The binder, a nanobody, covers a largely helical surface of the bacterial ribosome-associated translation inhibitor RaiA. One stretch of this surface is rich in lysine and arginine, with tyrosines among them, while another mixes acidic and hydrophobic side chains.

Target sequence: MIEAITITGIKYDLDDTTKKYVTKKIGRLDRYLPKHARKSVTADVRLKEVNKDHGNKYEAEVVLTVPGGVVEASDSTVNMLAAVDIVEMKLMTQLRKYKQATMPHVGSRGVLSRFKRSYARES

Starting nanobody: QVQLVESGGGLVQAGGSLRLSCAASGITDNNYLMAWYRQDPGKQRALVARIWYEGLAIYDDSVKGRFTISRDNAKNTVHLQMNSLKPEDTAVYYCNADHMYSDDEYWGQGTQVTVSS

In silico complex, binder last:
Amino acid sequence: MIEAITITGIKYDLDDTTKKYVTKKIGRLDRYLPKHARKSVTADVRLKEVNKDHGNKYEAEVVLTVPGGVVEASDSTVNMLAAVDIVEMKLMTQLRKYKQATMPHVGSRGVLSRFKRSYARES
Amino acid sequence: QVQLVESGGGLVQAGGSLRLSCAASGITDNNYLMAWYRQDPGKQRALVARIWYEGLAIYDDSVKGRFTISRDNAKNTVHLQMNSLKPEDTAVYYCNADHMYSDDEYWGQGTQVTVSS
């Protein structure tokens, strides 16, 4: 589990049920990291009410700080917990690519050098 | 104890369709998220689709418009209708049950889907 998680409500009343859900969903994202990165990863979660009188009024933004860079995603929908789910799915995809880019494949014939992805160059 | 059994996998030509089924037993409340994951050889499982008890569904971008997840809460079954299949959809597909508020998470044994070009 990611232990360093900060959850901030921005114009949004953050209740215990939402905190528990976010902590579980975002906290489990370390399973998609290489083993050496799992202890240093941190998460900044921002939950915001936007477009108060219009459709996608709840936005979730998550920024993961990992060795070599930042992995981030955001989305909005009519339900805050669903917005968190969508963001989690986007982060899973990015973390899988991050892990593949930082670890050679067993039995691979690829000539790939140890390239860091462009987002990792910013750290 | 939650147990998940997948069925419906097989060999199909590109452009074809398959329907995966997952029978769940031991579901004790309505707080289980149900999902399909898939795993390519040598890679981690990747989320394909997830569905809430109330029917709200989310999809990985690579399958949107082609795959539909559904659940029957009375029978505790989950389905994945896979249309317009591509060779890159070839994988072992796993059913997953994840409790919203506890650490309870369960996986099926997996069913192979092979899409030939």
């Amino acid at each position: 589990m990611i232990e360093a998680i900060t959850i901030t409500g921005i114009k949004y009343d953050l209740d215990d049920t939402t905190k528990k859900y976010v902590t579980k969903k975002i906290g489990r994202l370390d399973r998609y990291l290489p083993k050496h990165a799992r202890k240093s990863v941190t998460a900044d979660v921002r939950l915001k009410e936007v477009n108060k009188d219009h459709g996608n009024k709840y936005e979730a933004e998550v920024v993961l700080t990992v060795p070599g860079g930042v992995v981030e995603a955001s989305d909005s929908t009519v339900n805050m917990l669903a917005a968190v789910d969508i963001v989690e799915m986007k982060l899973m995809t990015q973390l899988r690519k991050y892990k593949q880019a930082t670890m050679p494949h067993v039995g691979s014939r690829g000539v790939l050098s140890r390239f860091k992805r462009s987002y990792a160059r910013e750290s | 104890q939650v147990q998940l059994v997948e069925s419906g996998g097989g060999l199909v030509q590109a452009g074809g369709s398959l329907r995966l089924s997952c029978a769940a037993s031991g579901i004790t409340d309505n707080n289980y998220l149900m999902a399909w994951y898939r795993q390519d050889p040598g890679k981690q499982r990747a989320l394909v689709a997830r569905i809430w008890y109330e029917g709200l569904a989310i999809y990985d971008d690579s399958v949107k418009g082609r795959f539909t997840i559904s659940r029957d809460n009375a029978k505790n079954t989950v389905h994945l209708q896979m249309n317009s299949l591509k060779p890159e959809d070839t994988a072992v597909y796993y059913c997953n049950a994840d409790h919203m508020y506890s650490d309870d998470e369960y996986w099926g044994q997996g069913t192979q889907v092979t899409v030939s070009s």

All structures here are computer models, and every binding outcome is a prediction drawn from them. Numbering runs sequentially along each chain, and CDR1, CDR2 and CDR3 are the nanobody's variable loops. Each variant is made from the current lead, the best design so far.

In the binder's CDR2, Arg50 forms salt bridges with target Asp85 and Glu88, while Trp52 hydrogen-bonds to Asp85 and rests against Asn79, Leu81 and Ala82. Gain, loss or no change from arginine 50 to asparagine with tryptophan 52 to leucine? A large predicted loss. No reliable complex emerges, perhaps because both a complementary charge and a broad ring are gone.

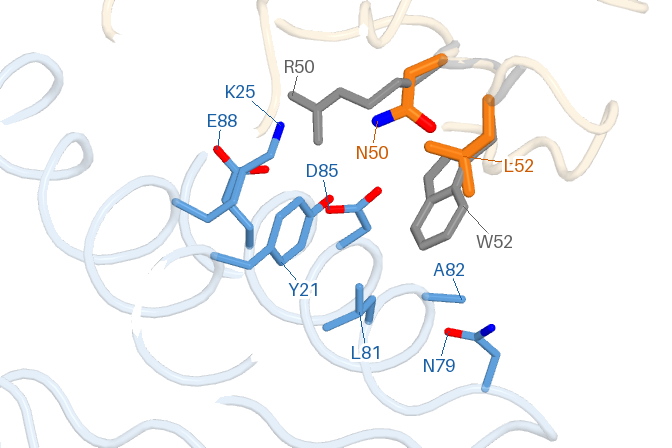
Arginine 50 to asparagine and tryptophan 52 to leucine on the earlier pose, with old side chains gray, new ones orange and target residues, including Asp85 and Glu88, blue. Each close-up shows one of several predicted models, with close polar atoms joined by dashes; some don't hold up in repeat predictions, and the text doesn't count them.

Also in CDR2, Leu56 grazes target Ala82, and Ile58 lies against Asp85, Ile86 and Met89. Does leucine 56 to phenylalanine with isoleucine 58 to leucine help or harm binding? It is predicted to help, and this variant becomes the current lead. Phe56 packs against Ala82, and Leu58 keeps the same partners. The larger ring may cover this patch better, though neither substitution is tested alone.

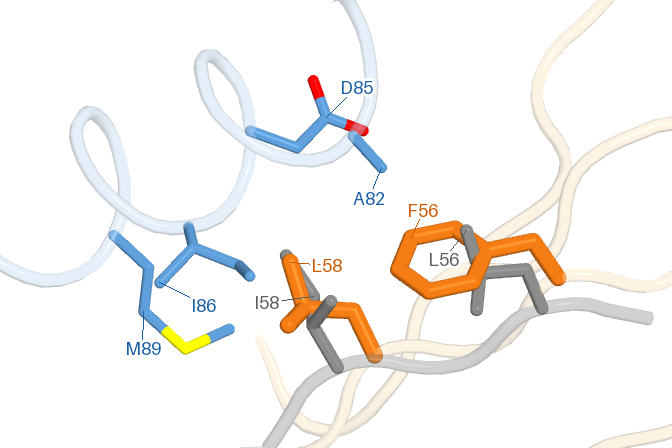
Leucine 56 to phenylalanine and isoleucine 58 to leucine beside target Ala82, Ile86 and Met89.

Binder Arg50 still pairs with target Asp85 and Glu88, but sits near the similarly charged Lys25. Is a variant with arginine 50 to proline at least as good as the current lead? No, it is predicted to fall far short. Its placement is uncertain; proline cannot form salt bridges and may also distort the backbone.

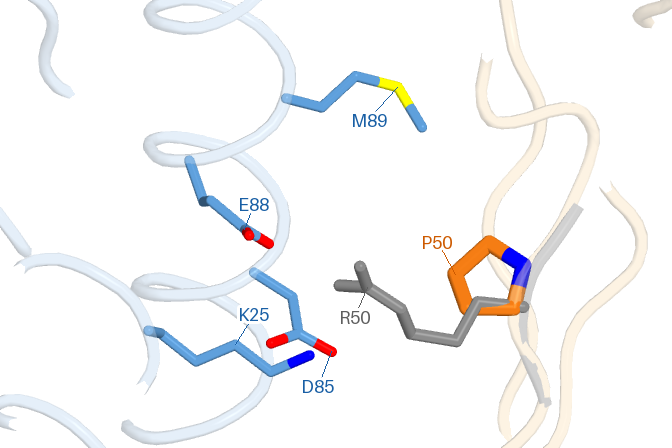
Arginine 50 to proline on the earlier pose, near target Lys25, Asp85 and Glu88.

In CDR3, Met100 rests on target Tyr21, and Glu105 pairs with Arg28 and Arg31. Would a variant with methionine 100 to leucine and glutamate 105 to aspartate bind less well? Yes, much less well in the prediction. These conservative substitutions alter shape and reach, but without a dependable structure the cause stays open.

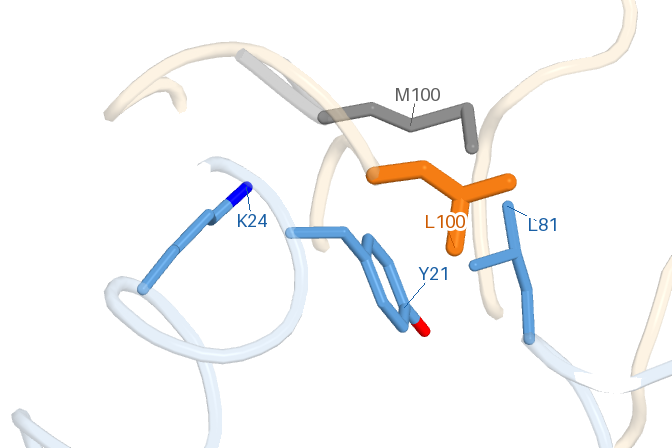
Methionine 100 to leucine near target Tyr21, Lys24 and Leu81.

Asp103 in CDR3 only brushes target Lys24. Would aspartate 103 to glutamate make a poorer binder? No, it is expected to be about as good, and the substitution is not kept. The longer side chain reaches target Arg28, and binder Tyr101 picks up target Leu81. A new salt bridge may bring little when its charges are already well served by water.

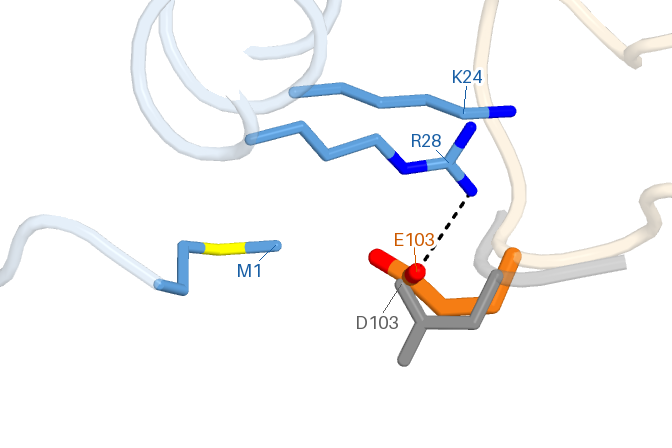
Aspartate 103 to glutamate near target Met1, Lys24 and Arg28.

In CDR2, Phe56 covers target Ala82 and Tyr59 skims Met89, while Glu105 in CDR3 pairs with Arg28 and Arg31. Is the interaction likely to be reinforced by phenylalanine 56 to tryptophan, tyrosine 59 to serine and glutamate 105 to glycine? No, it is predicted to be badly undermined. No clear binding arrangement results, and the missing negative charge is one of several possible causes.

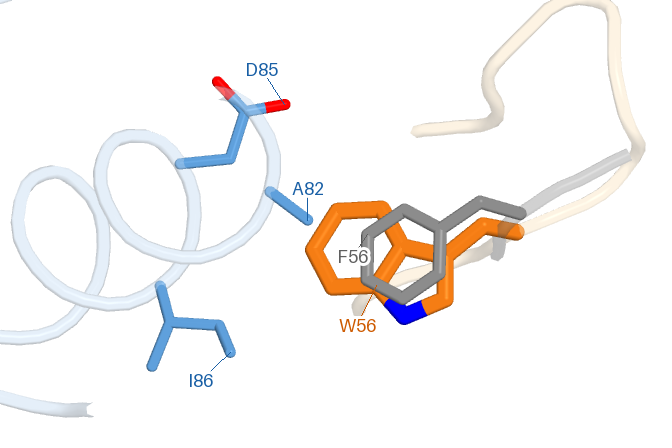
Phenylalanine 56 to tryptophan beside target Ala82, Asp85 and Ile86.

Binder Trp52 contacts target Leu81, Ala82 and Asp85; in CDR3, His99 makes a backbone hydrogen bond to Lys24 and Met100 leans on Tyr21. Gain, loss or no change from tryptophan 52 to glutamine, histidine 99 to aspartate and methionine 100 to tryptophan? A large computed loss. The complex is too uncertain for its contacts to explain why.

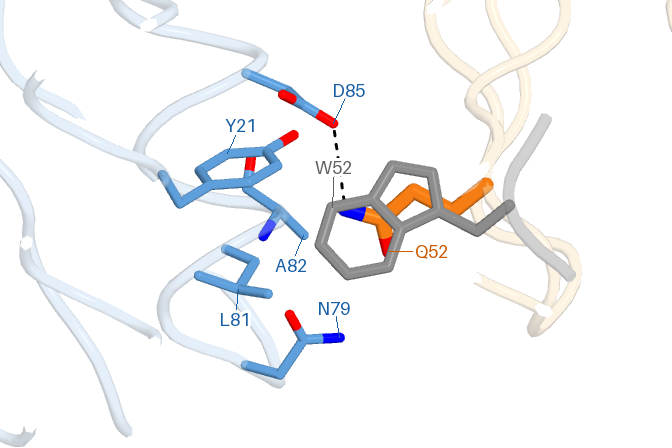
Tryptophan 52 to glutamine beside target Leu81, Ala82 and Asp85.

Leu33 in CDR1 sits against target Tyr21. Does leucine 33 to glutamate help or harm? It helps predicted binding and joins the current lead. Glu33 keeps that packing, hydrogen-bonds to Tyr21 and forms a salt bridge with target Lys25, which binder Asp98 gives up. The new polar bonds apparently outweigh the cost of placing an acid near target Asp85.

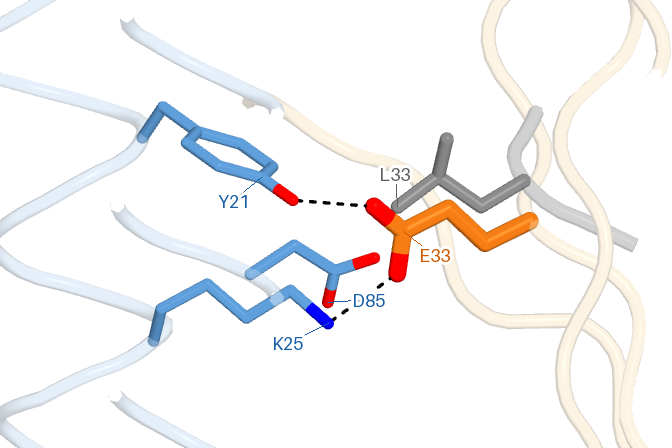
Leucine 33 to glutamate among target Tyr21, Lys25 and Asp85.

In CDR3, Met100 lies on target Tyr21, and Asp103 now has no lasting partner. Does methionine 100 to aspartate with aspartate 103 to arginine at least match the current lead? No, its predicted binding falls far short. Asp100 stays on Tyr21, and Arg103 grazes target Met1 and Lys24. The binder shifts: Glu33 gains target Arg28, but Arg50 loses Asp85 and Trp52 loses Leu81, which may explain the decline.

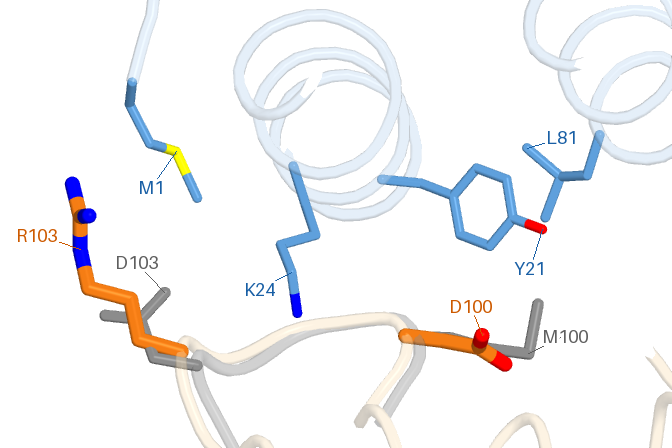
Methionine 100 to aspartate and aspartate 103 to arginine near target Met1, Tyr21 and Lys24.

Along CDR3, Met100 touches target Tyr21, Tyr101 touches Thr17, Tyr21 and Leu81, and Ser102 has a backbone hydrogen bond to Lys24. Would methionine 100 to glutamine, tyrosine 101 to leucine and serine 102 to glutamine weaken binding? Yes, modelled binding is weaker. Tyr21 stays covered, but Leu101 misses Leu81 and Gln102 lacks the hydrogen bond. Binder Arg50 and Trp52 again lose Asp85 and Leu81, suggesting that CDR3 influences how CDR2 sits.

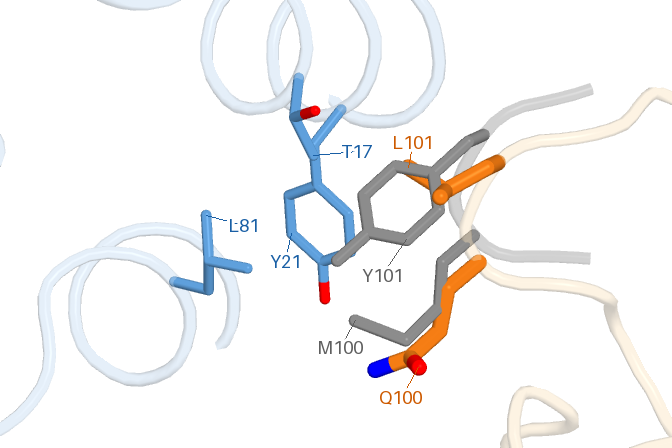
Methionine 100 to glutamine and tyrosine 101 to leucine beside target Thr17, Tyr21 and Leu81.

Binder Ser102 has its backbone bond to target Lys24, and Glu105 pairs with Arg31. Would serine 102 to proline with glutamate 105 to leucine make a poorer binder? Yes, a far poorer one by prediction, with no settled position on the target. Proline may bend the loop, and leucine cannot replace the charge.

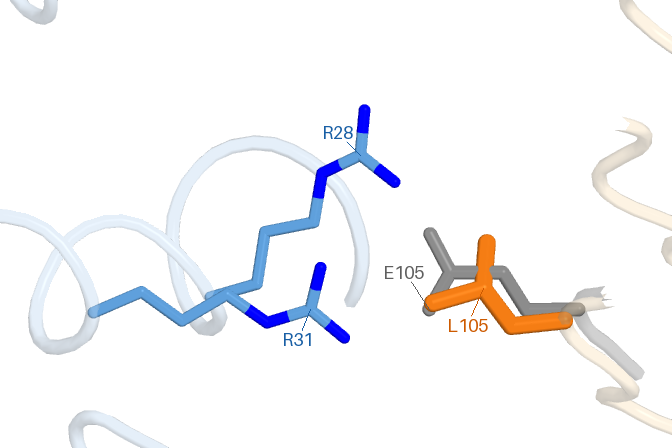
Glutamate 105 to leucine on the earlier pose, near target Arg28 and Arg31.

Binder Met100 offers target Tyr21 a flexible, nonpolar surface. Is methionine 100 to aspartate alone likely to reinforce the interaction? No, it is expected to undermine it severely. The model gives no trustworthy complex; in this setting, the acid may fail to make up for methionine's packing.

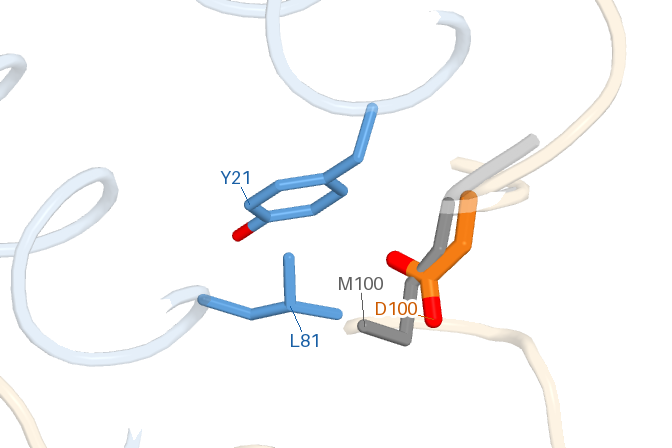
Methionine 100 to aspartate on the earlier pose, near target Tyr21 and Leu81.

Binder Trp52 lies against target Leu81 and Ala82 and hydrogen-bonds to Asp85, Met100 touches Tyr21, and Asp103 lacks a regular contact. Gain, loss or no change from tryptophan 52 to asparagine, methionine 100 to aspartate and aspartate 103 to arginine? A large predicted gain, and all three enter the current lead. Asp100 keeps Tyr21 and forms a salt bridge with target Lys25, Arg103 rests on Met1, and Asn52 hardly reaches Asp85. Binder Glu33 gains a salt bridge to Arg28 but loses its hydrogen bond to Tyr21.

The same two CDR3 substitutions fare badly with Trp52 present, so Asn52 makes the difference in this combination. The smaller residue may let the binder settle where Asp100 can reach Lys25.

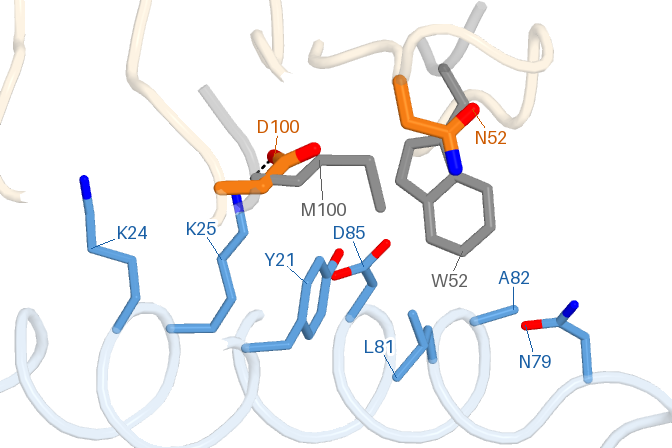
Tryptophan 52 to asparagine and methionine 100 to aspartate near target Tyr21, Lys25 and Asp85.

Binder Leu58 contacts target Asp85, Ile86 and Met89, Tyr59 brushes Met89, and Asp100 holds Tyr21 and Lys25. Does a variant with leucine 58 to isoleucine, tyrosine 59 to lysine and aspartate 100 to asparagine measure up to the current lead? No, the prediction puts it far below. Positions 58 and 59 keep their contacts, but neutral Asn100 makes a hydrogen bond to Lys25 in place of the salt bridge, and binder Arg50 loses Asp85. The lost charge pairs are a likely cause.

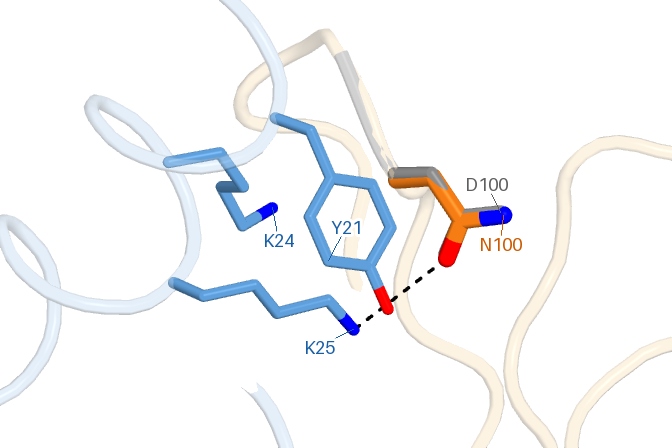
Aspartate 100 to asparagine beside target Tyr21, Lys24 and Lys25.

Binder Arg50 pairs with target Asp85 and Glu88, and Asp98 in CDR3 with Lys24 and Arg28. Would a variant with arginine 50 to phenylalanine and aspartate 98 to glutamate bind less well? Yes, far less well as computed, and no convincing complex forms. An uncharged ring facing two acids probably fits poorly, though the longer Glu98 could contribute.

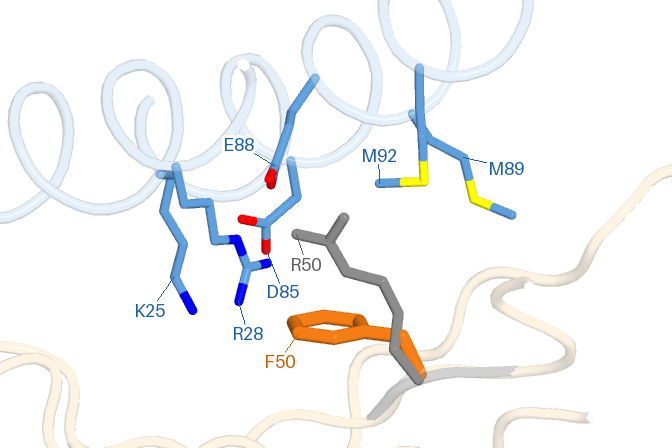
Arginine 50 to phenylalanine on the earlier pose, near target Asp85, Glu88 and Met89.

Binder Asp98 links target Lys24 and Arg28 through its negative charge. Would aspartate 98 to glycine make a poorer binder? Yes, a much poorer one is predicted. Gly98 keeps no stable contact, and the salt bridges from binder Arg50 to Asp85 and from binder Asp100 to Lys25 also disappear. Asp98 therefore seems to help align the wider interface.

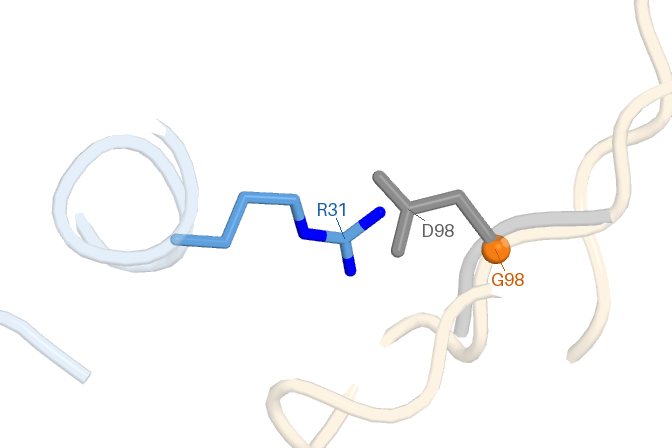
Aspartate 98 to glycine, shown with target Arg31 and the old binder laid onto the new pose.

In CDR2, Arg50 holds target Asp85 and Glu88, and Phe56 covers Ala82 and Ile86. Are arginine 50 to asparagine and phenylalanine 56 to valine likely to reinforce the interaction? No, they are predicted to weaken it greatly. The binder cannot be placed reliably, plausibly because it gives up both charge pairing and hydrophobic surface.

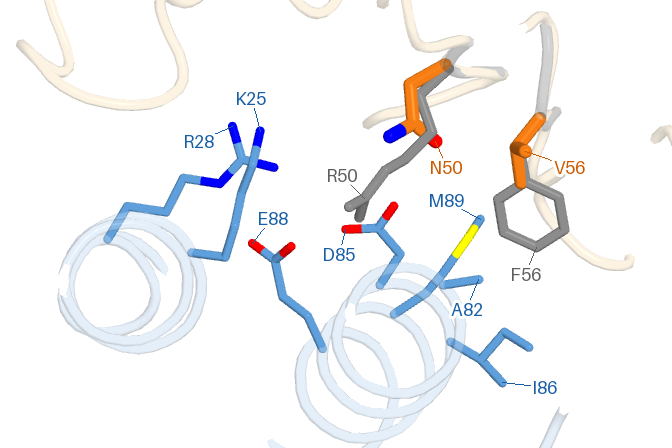
Arginine 50 to asparagine and phenylalanine 56 to valine on the earlier pose, near target Ala82, Asp85, Ile86 and Glu88.

The best design overall carries Glu33, Asn52, Phe56, Leu58, Asp100 and Arg103. Its interface is modelled with confidence, and it is predicted to bind far better than the starting nanobody.

Final sequence: QVQLVESGGGLVQAGGSLRLSCAASGITDNNYEMAWYRQDPGKQRALVARINYEGFALYDDSVKGRFTISRDNAKNTVHLQMNSLKPEDTAVYYCNADHDYSRDEYWGQGTQVTVSS

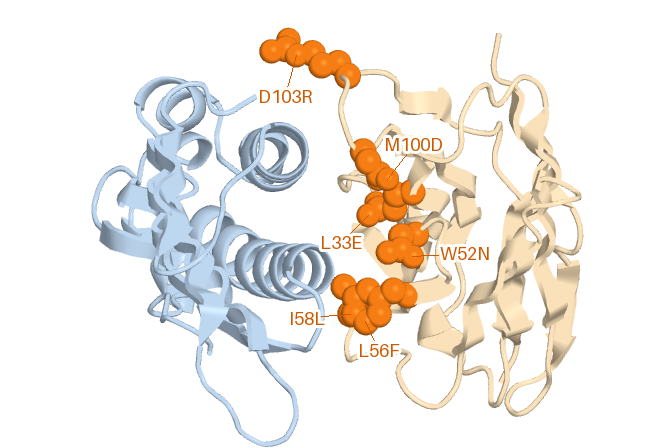
The whole final complex, with the target pale blue, the binder pale orange and side chains that differ from the start as orange spheres.

The predictions favor acidic binder residues facing RaiA's basic stretch: Glu33 at Lys25 and Arg28, Asp98 at Lys24 and Arg28, Asp100 at Lys25, and Glu105 at Arg31. Opposite target Asp85 and Glu88 they favor the positive Arg50, and every variant that replaces it fares far worse.

Around these charges, the favored binder supplies hydrophobic or aromatic side chains: Phe56, Leu58 and framework Leu47 across target Ala82, Ile86, Met89 and Met92, and Tyr101 against Thr17, Lys20 and Tyr21. Binder His99 and Ser102 add backbone hydrogen bonds to Lys24.

The models argue against removing the charge at binder positions 50 or 98 and, less directly, against altering Glu105, which is changed only alongside other residues. They favor Asp100 together with the small Asn52 and with Arg103, and disfavor it while bulky Trp52 remains.